Researcher: A tryptophan on a strand, with a phenylalanine and a histidine on the same surface, marks this site. The target is a cell wall-active antibiotics response LiaF-like C-terminal domain-containing protein from an unclassified Tessaracoccus, and the binder is a 78-residue helical minibinder.

Target sequence: MSGRDIVLESGTRDWGNLAFWGGNNIDLTQAMGPGRIVTLTLHAIMGGNNVFVPEGVRVIDQSVAIMAGNDIKRRAQGDGSNGTLVLKGFLWWGGNDVKLAE

Starting binder: NPMSKKERHERAERIRFPAALAVKITLRYARERGLPGTVRYLEGLLRELEEAPDEEAEEVAESAAEKAQAIYLRIMNN

Folding the sequences together gives this model.
């Protein structure tokens, strides 16, 4: 997937940023894997990130939102065979998109 | 055009609020991590944002938010 800003390394367990009128493209294809739990604490203020996951990732959204929300694409929601992604953070008039990496 | 002074002030406040929120989020984490120099710096950003003239509000807000973003990234990811 071209255009990715940030590729999280294998072994990453926790990561986060604060998006303000913008965001990053975050690639989790190296970080996810069977039995792994990756937690992203992504604060978004009038913006948000694109988060790219491999197939089979179970996505759990624990974010707190005001006039906001994360958008987890149907194809990005897996059964957990390739790990679990936990989303945390405060969302204010924005949010993150979780998409399948292709 | 001459927007009224009141109209300029209200626009400036709409710009300051989101930037202040970004700084305040980062400030919470700096306090939790026990980083007094960083806390003082972030508190300074809030004062600068509050005290900036209305005609400078956008520039000061963008600068404060960018600095808060950079600090947050460092604190949270070591």
């Amino acid at each position: 997937m071209s255009g990715r800003d940030i590729v999280l390394e294998s072994g990453t367990r926790d990561w986060g940023n604060l998006a303000f009128w913008g965001g990053n493209n975050i690639d989790l294809t190296q970080a996810m894997g069977p039995g792994r739990i990756v937690t992203l604490t992504l604060h978004a203020i009038m913006g948000g990130n694109n988060v790219f996951v491999p197939e089979g990732v179970r996505v759990i959204d624990q974010s707190v939102a005001i006039m906001a929300g994360n958008d987890i694409k149907r194809r990005a929601q897996g059964d957990g065979s390739n790990g679990t992604l936990v989303l945390k953070g405060f969302l204010w008039w924005g949010g993150n998109d979780v998409k399948l990496a292709e | 055009n001459p927007m009224s002074k009141k109209e300029r002030h209200e626009r400036a406040e709409r710009i300051r609020f989101p930037a202040a929120l970004a700084v305040k989020i980062t400030l919470r984490y700096a306090r939790e991590r026990g980083l007094p120099g960083t806390v003082r710096y972030l508190e300074g950003l809030l004062r600068e944002l509050e005290e900036a003239p209305d005609e400078e509000a956008e520039e000061v807000a963008e600068s404060a938010a960018e600095k808060a973003q950079a600090i947050y990234l460092r604190i949270m990811n070591n």

Modeller: That tryptophan is the target's W92, and the binder meets the site with its first and third helices. All structures and binding outcomes here are computed, not measured. Each mutant is compared with the parent, the best design so far, and its edits carry forward only if it improves on that parent.

Researcher: Take A19M/I25V/L73Q. In the binder's first helix, A19 grazes target F20, and I25 rests on target L18, H43 and I45. In the third, L73 lies against target W15 and N17. Do these edits favour binding or disfavour it?

Modeller: They strongly disfavour it in the prediction, and no reliable pose emerges. Valine may be too short to fill isoleucine's place, but the edits cannot be separated.

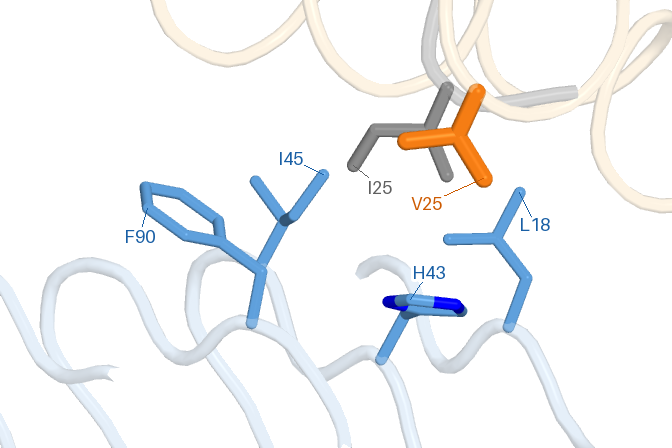
Binder edit I25V beside target L18, H43, I45 and F90, with the old side chain gray, the new one orange and target residues blue. Here and below, any dashes link polar atoms that lie close in one sampled model; the description keeps to bonds found in a majority of the models.

Researcher: In L21E/L73Q/N77L, binder L21 starts out against target I45 and W92. L73 touches W15 and N17, while N77 touches W15 and hydrogen-bonds to the target's G16 backbone. Is this a better binder than the parent?

Modeller: No, it is predicted to be far poorer, with no dependable placement. Glutamate would bring charge to a greasy patch, and leucine's side chain cannot hydrogen-bond as asparagine's does. Either could contribute.

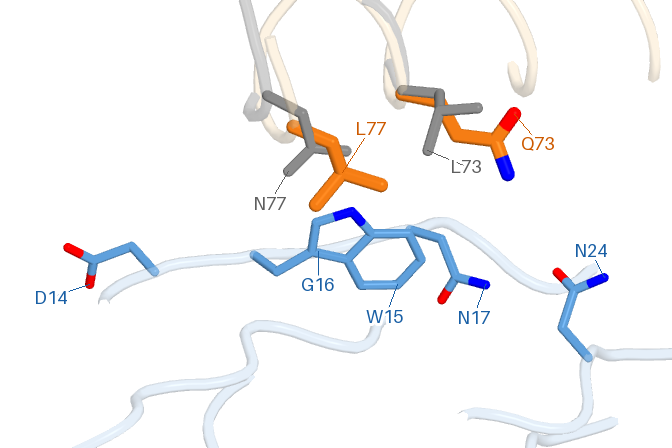
N77L and L73Q near target W15, G16 and N17, with the mutant laid onto the parent's pose.

Researcher: L21E/Y29D/A65E replaces that same leucine on I45 and W92, a tyrosine hydrogen-bonded to target H43, and a third-helix alanine against target F20. Stronger or weaker?

Modeller: Much weaker, as modelled, and the complex is uncertain. All the replacements are acidic, and burying carboxylates against hydrophobic side chains would cost them their water. That is a plausible reason for the set as a whole.

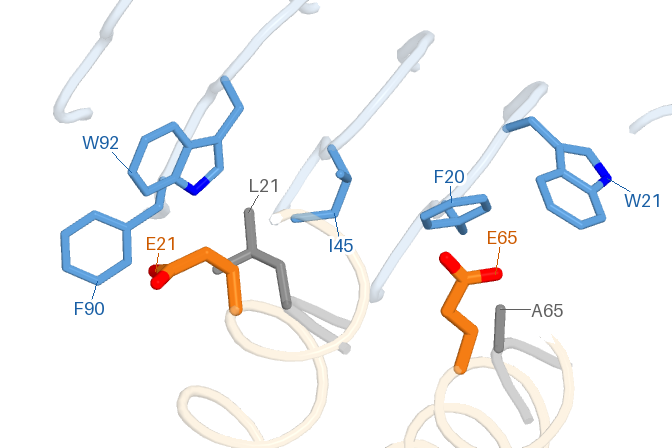
L21E and A65E with target F20, I45 and W92.

Researcher: What does L21A/A65E/Q69N do to binding? Besides L21 on I45 and W92, and A65 on F20, it changes binder Q69, which lies against target L18 and F20 and hydrogen-bonds to the L18 backbone.

Modeller: It is predicted to disfavour binding heavily, leaving no trustworthy pose. Alanine could leave a gap, glutamate adds charge beside a ring, and asparagine may fall short of the backbone that glutamine reaches.

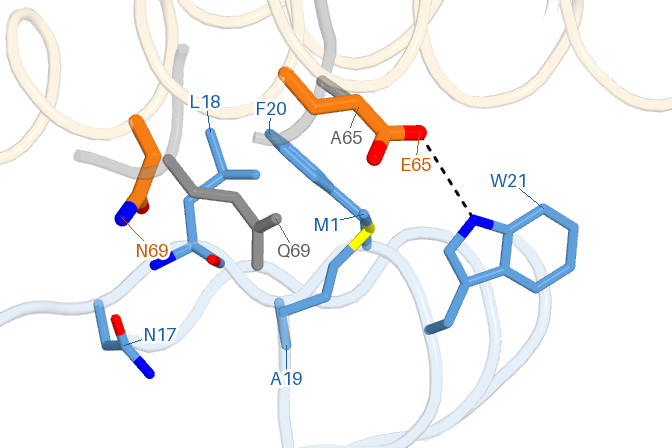
Q69N and A65E near target L18, A19 and F20.

Researcher: E62M/Y72F sits in the third helix. E62 only brushes target W21. Y72 contacts target N17, L18 and H43, with hydrogen bonds to H43 and the T41 backbone. Does this make a better binder?

Modeller: Yes, a better one by prediction, so it becomes the parent. M62 settles against F20. F72 gives up the hydrogen bonds but keeps the ring's contacts and adds G16. Nonpolar packing may suit both spots, though this mutant cannot divide the credit.

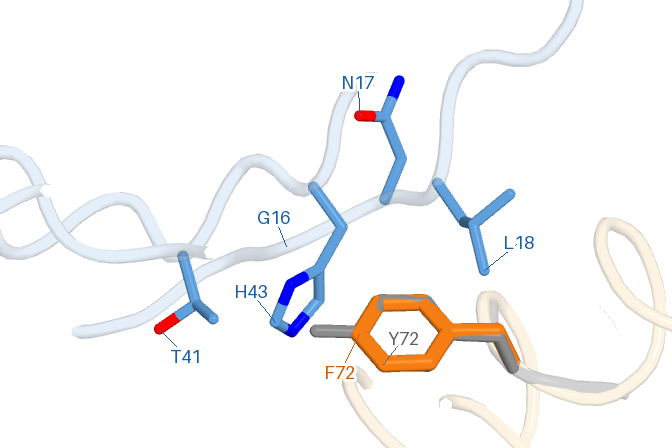
Y72F among target G16, N17, L18, T41 and H43.

Researcher: In this parent, I25 touches L18 and H43, Y29 both rests on and hydrogen-bonds to H43, and Q69 still meets F20 and bonds to the L18 backbone. Is I25V/Y29V/Q69A stronger or weaker?

Modeller: Far weaker is the expectation, and no pose can be trusted. Every side chain shrinks, and neither V29 nor A69 can form a side-chain hydrogen bond, so the binder probably loses packing and polar anchoring together.

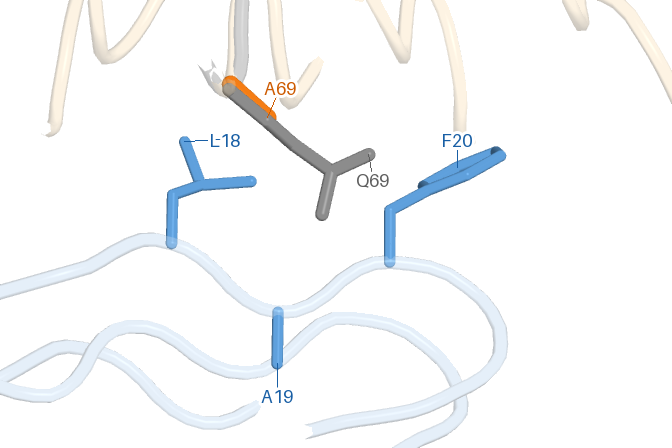
Q69A beside target L18, A19 and F20, with the mutant laid onto the parent's pose.

Researcher: A22L/R28E changes a first-helix alanine touching target L18 and an arginine with no lasting target contact. Is binding favoured?

Modeller: It is sharply disfavoured in the model, which finds no convincing arrangement. Leucine may crowd a spot where alanine already reaches the target, although the charge reversal at 28 could also matter.

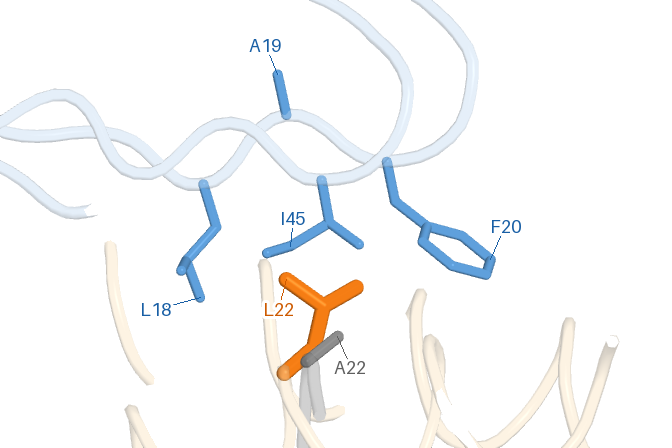
A22L facing target L18, A19, F20 and I45.

Researcher: L73H alone replaces the leucine lying against target W15 and N17. Is that a better binder than the parent?

Modeller: Yes, it is predicted to be better, and H73 joins M62 and F72 in the parent. The histidine only skims W15 and G16, so its contacts do not explain the gain. Perhaps it tolerates a partly exposed edge better than leucine does.

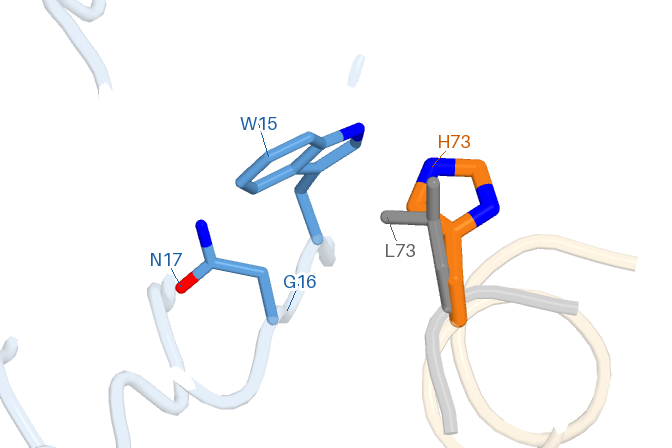
L73H next to target W15, G16 and N17.

Researcher: Binder P18, in the first helix, nestles against target F20, M46 and W92. Is P18S stronger or weaker?

Modeller: Neither; the prediction puts it about level, so the parent stays. Serine retains only F20, and binder L21 loses touch with target I45 and F90. Serine strains the middle of a helix less than proline, which might offset the lost packing.

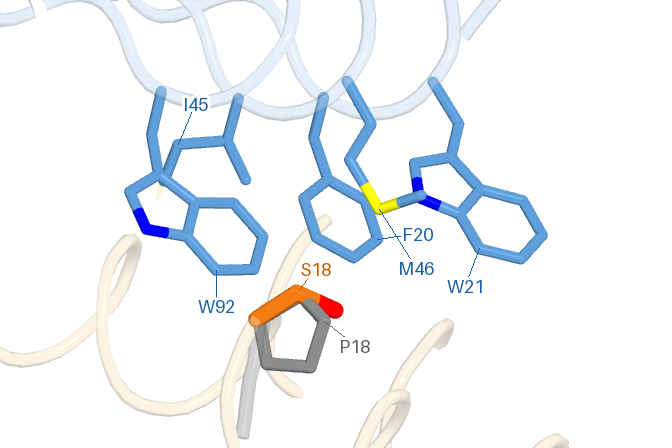
P18S with target F20, W21, M46 and W92.

Researcher: Consider L21R/Y29R/F72Y. L21 lies on I45, F90 and W92, Y29 holds H43, and F72 covers G16, N17, L18 and H43. Do the edits help binding or hinder it?

Modeller: They hinder it greatly, by prediction, and the binder finds no reliable position. Positive charge may be as awkward on that hydrophobic patch as negative charge, but the accompanying edits prevent a firm assignment.

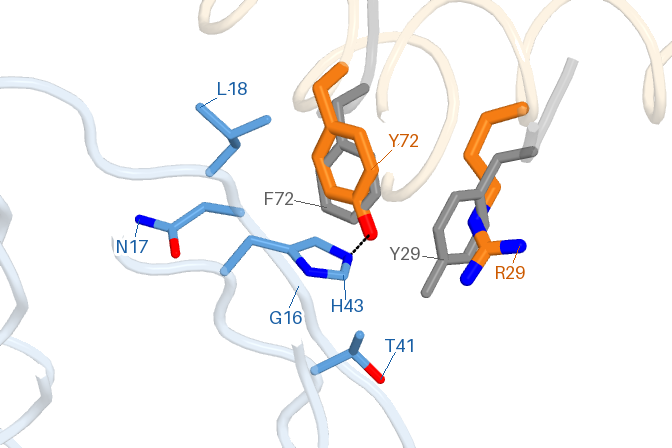
F72Y and Y29R near target L18, T41 and H43.

Researcher: L21M/M76H/N77G again alters the leucine on I45, F90 and W92. It also changes binder M76, on target G16 and T41, and N77, which touches W15 and bonds to the G16 backbone. A better binder?

Modeller: No, a far poorer one as computed. M21 keeps only W92, H76 hardly reaches G16, G77 has no stable contact, and Q69 leaves F20. Binder H73 gains contact with N17 and hydrogen bonds to it and the L18 backbone, but these apparently cannot make up for the losses.

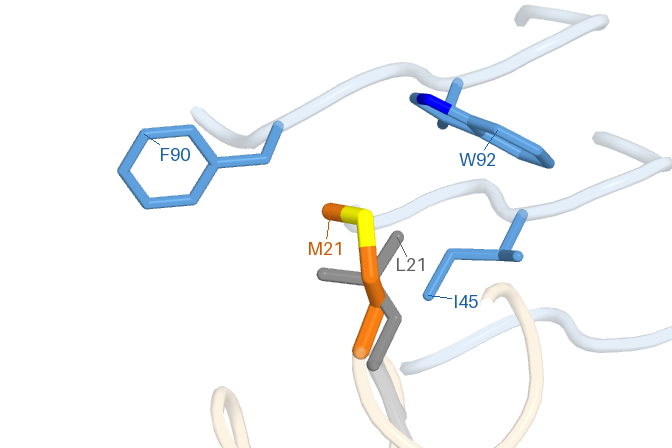
L21M beside target I45, F90 and W92.

Researcher: R14, in the binder's first helix, has no consistent contact with the target. Is R14M stronger or weaker?

Modeller: Neither, with predicted binding about on par, so it is not kept. Methionine does not engage the target either, which probably explains why removing the charge matters so little.

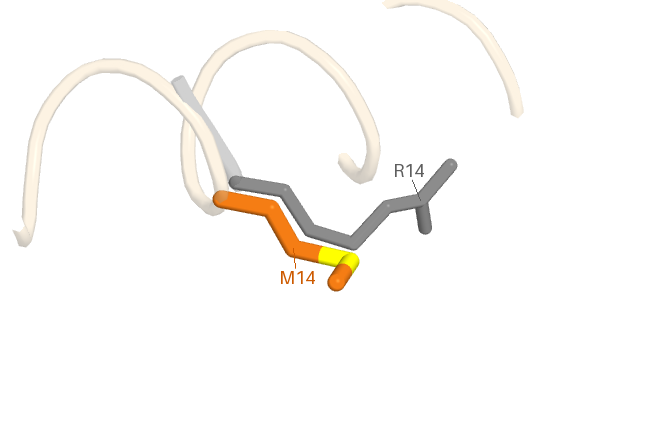
R14M, with no target residue close enough to be drawn.

Researcher: F72Q/M76Y replaces the ring over G16, N17, L18 and H43, and the methionine on G16 and T41. Which way does it move binding?

Modeller: Steeply down, in the prediction. Q72 touches N17 and hydrogen-bonds to the L18 backbone, but loses G16 and H43. Y76 spreads across target D14, W15, G16 and T41, bonding to T41, while binder P18 leaves F20. The new polar contacts may be a poor trade for phenylalanine's packing, though the tyrosine could share the blame.

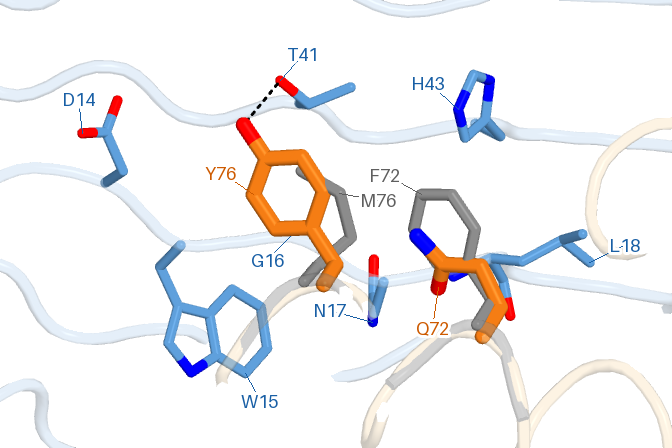
F72Q and M76Y along target W15, G16, N17, L18, T41 and H43.

Researcher: F72Y by itself restores the starting residue where phenylalanine meets G16, N17, L18 and H43. Is it better than the parent?

Modeller: No, it is predicted to bind far more poorly. Tyrosine keeps those contacts and regains its hydrogen bonds to H43 and the T41 backbone, so the contacts alone do not account for it. The hydroxyl is the only difference, and may cost more to dehydrate or accommodate than its bonds repay.

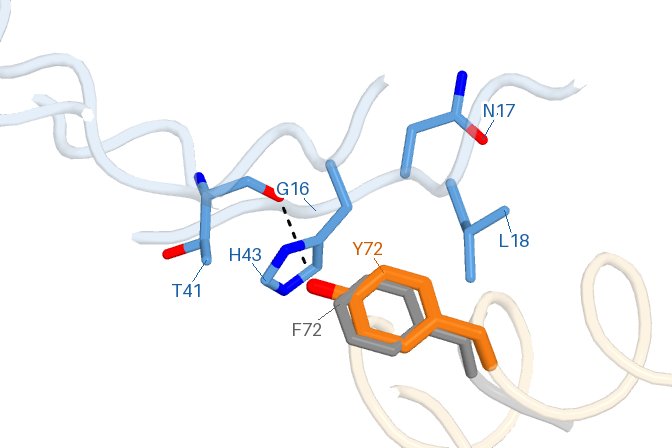
F72Y against target G16, N17, L18, T41 and H43.

Researcher: Binder I15, in the first helix, makes no regular target contact. Does I15M come out stronger or weaker?

Modeller: Neither; it is modelled as roughly equal, and the parent stands. M15 also stays clear of the target, so little change would be expected. Binder M62 loses a contact with target W21, without evident cost.

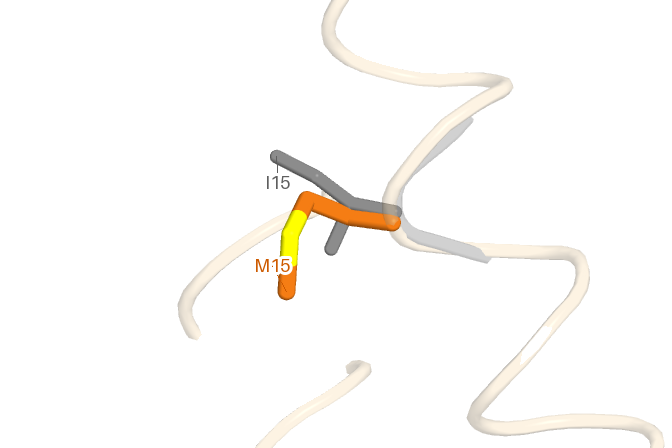
I15M, with no target residue near enough to show.

Researcher: F72W puts a larger ring in place of the phenylalanine on G16, N17, L18 and H43. Does that favour binding or disfavour it?

Modeller: It strongly disfavours predicted binding. Tryptophan keeps the same neighbours and adds T41, so lost contact is not the explanation. Taken with tyrosine and glutamine, this suggests the spot prefers a wholly nonpolar ring no larger than phenylalanine's.

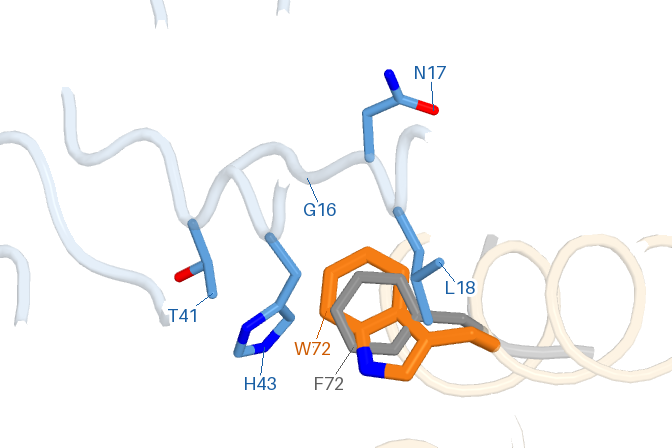
F72W with target G16, N17, L18, T41 and H43.

Researcher: Y29H/A65W/N77L changes the tyrosine bonded to H43, the alanine against F20, and the asparagine on W15 and the G16 backbone. Is this mutant an improvement?

Modeller: No, it is expected to bind far worse, and its pose is unresolved. Histidine may not span tyrosine's distance, tryptophan may collide with F20, and leucine forfeits a hydrogen bond. None is tested alone.

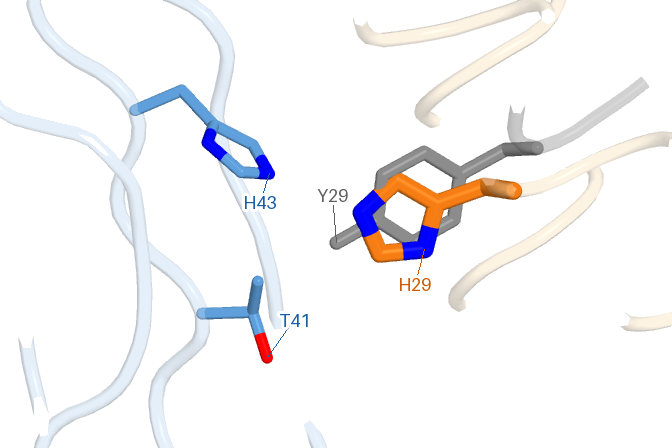
Y29H near target T41 and H43.

Researcher: R14M/I15M/P18S combines edits that were each about neutral. R14 and I15 have no lasting target contacts, and P18 meets F20, M46 and W92. Stronger or weaker?

Modeller: Stronger, by prediction, and all are kept. M14 now lies against target W21 and W92, and M15 against F20 and W21. S18 touches F20 and hydrogen-bonds to W21, and binder A19 settles onto F20. In exchange, L21 leaves I45 and F90, and M62 leaves W21. Removing proline may let this stretch of helix shift so that the flexible methionines reach the aromatic rings.

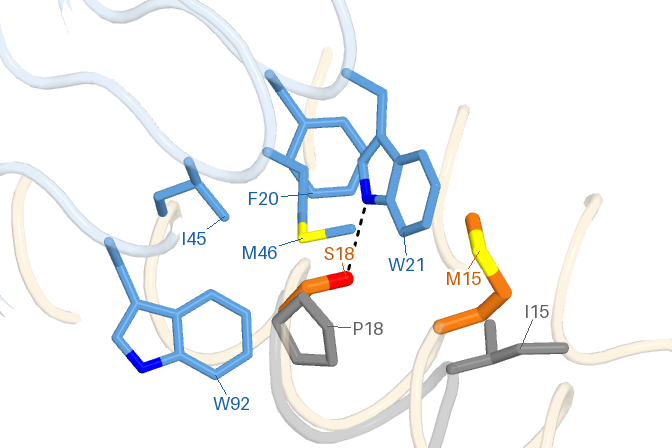
P18S and I15M near target F20, W21 and W92.

Researcher: Which design is best overall?

Modeller: That last mutant, which carries R14M/I15M/P18S/E62M/Y72F/L73H relative to the start. It is predicted to bind far better than the starting binder, with a confidently modelled interface.

Final binder: NPMSKKERHERAEMMRFSAALAVKITLRYARERGLPGTVRYLEGLLRELEEAPDEEAEEVAMSAAEKAQAIFHRIMNN

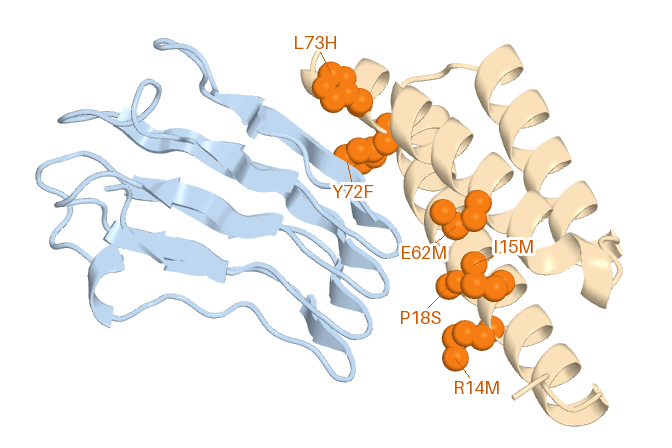
The whole final complex, with the target pale blue, the binder pale orange and side chains that differ from the start as orange spheres.

Researcher: What does this target want from a binder?

Modeller: The predictions favour hydrophobic cover for target F20, W21 and W92, supplied by binder M14, M15, F17, L21 and M62. The methionines at 14 and 15 help as a set with serine at 18. Small alanines at 19, 22 and 65 fit against target F20 and L18, while I25 covers H43 and I45.

The clearest predicted preference is phenylalanine at 72, over target G16, N17, L18 and H43, where both tyrosine and tryptophan do far worse. Nearby, histidine is favoured over leucine at 73, and M76 rests on G16 and T41. The best design also keeps hydrogen bonds from Y29 to H43, and from Q69 and N77 to the target's L18 and G16 backbone.

The predictions argue against charge at 21 or 65, bulk at 22 or 65, and shortening 25, 29 or 69, although those warnings all come from combined edits. They also caution against judging an edit by added contacts or hydrogen bonds alone.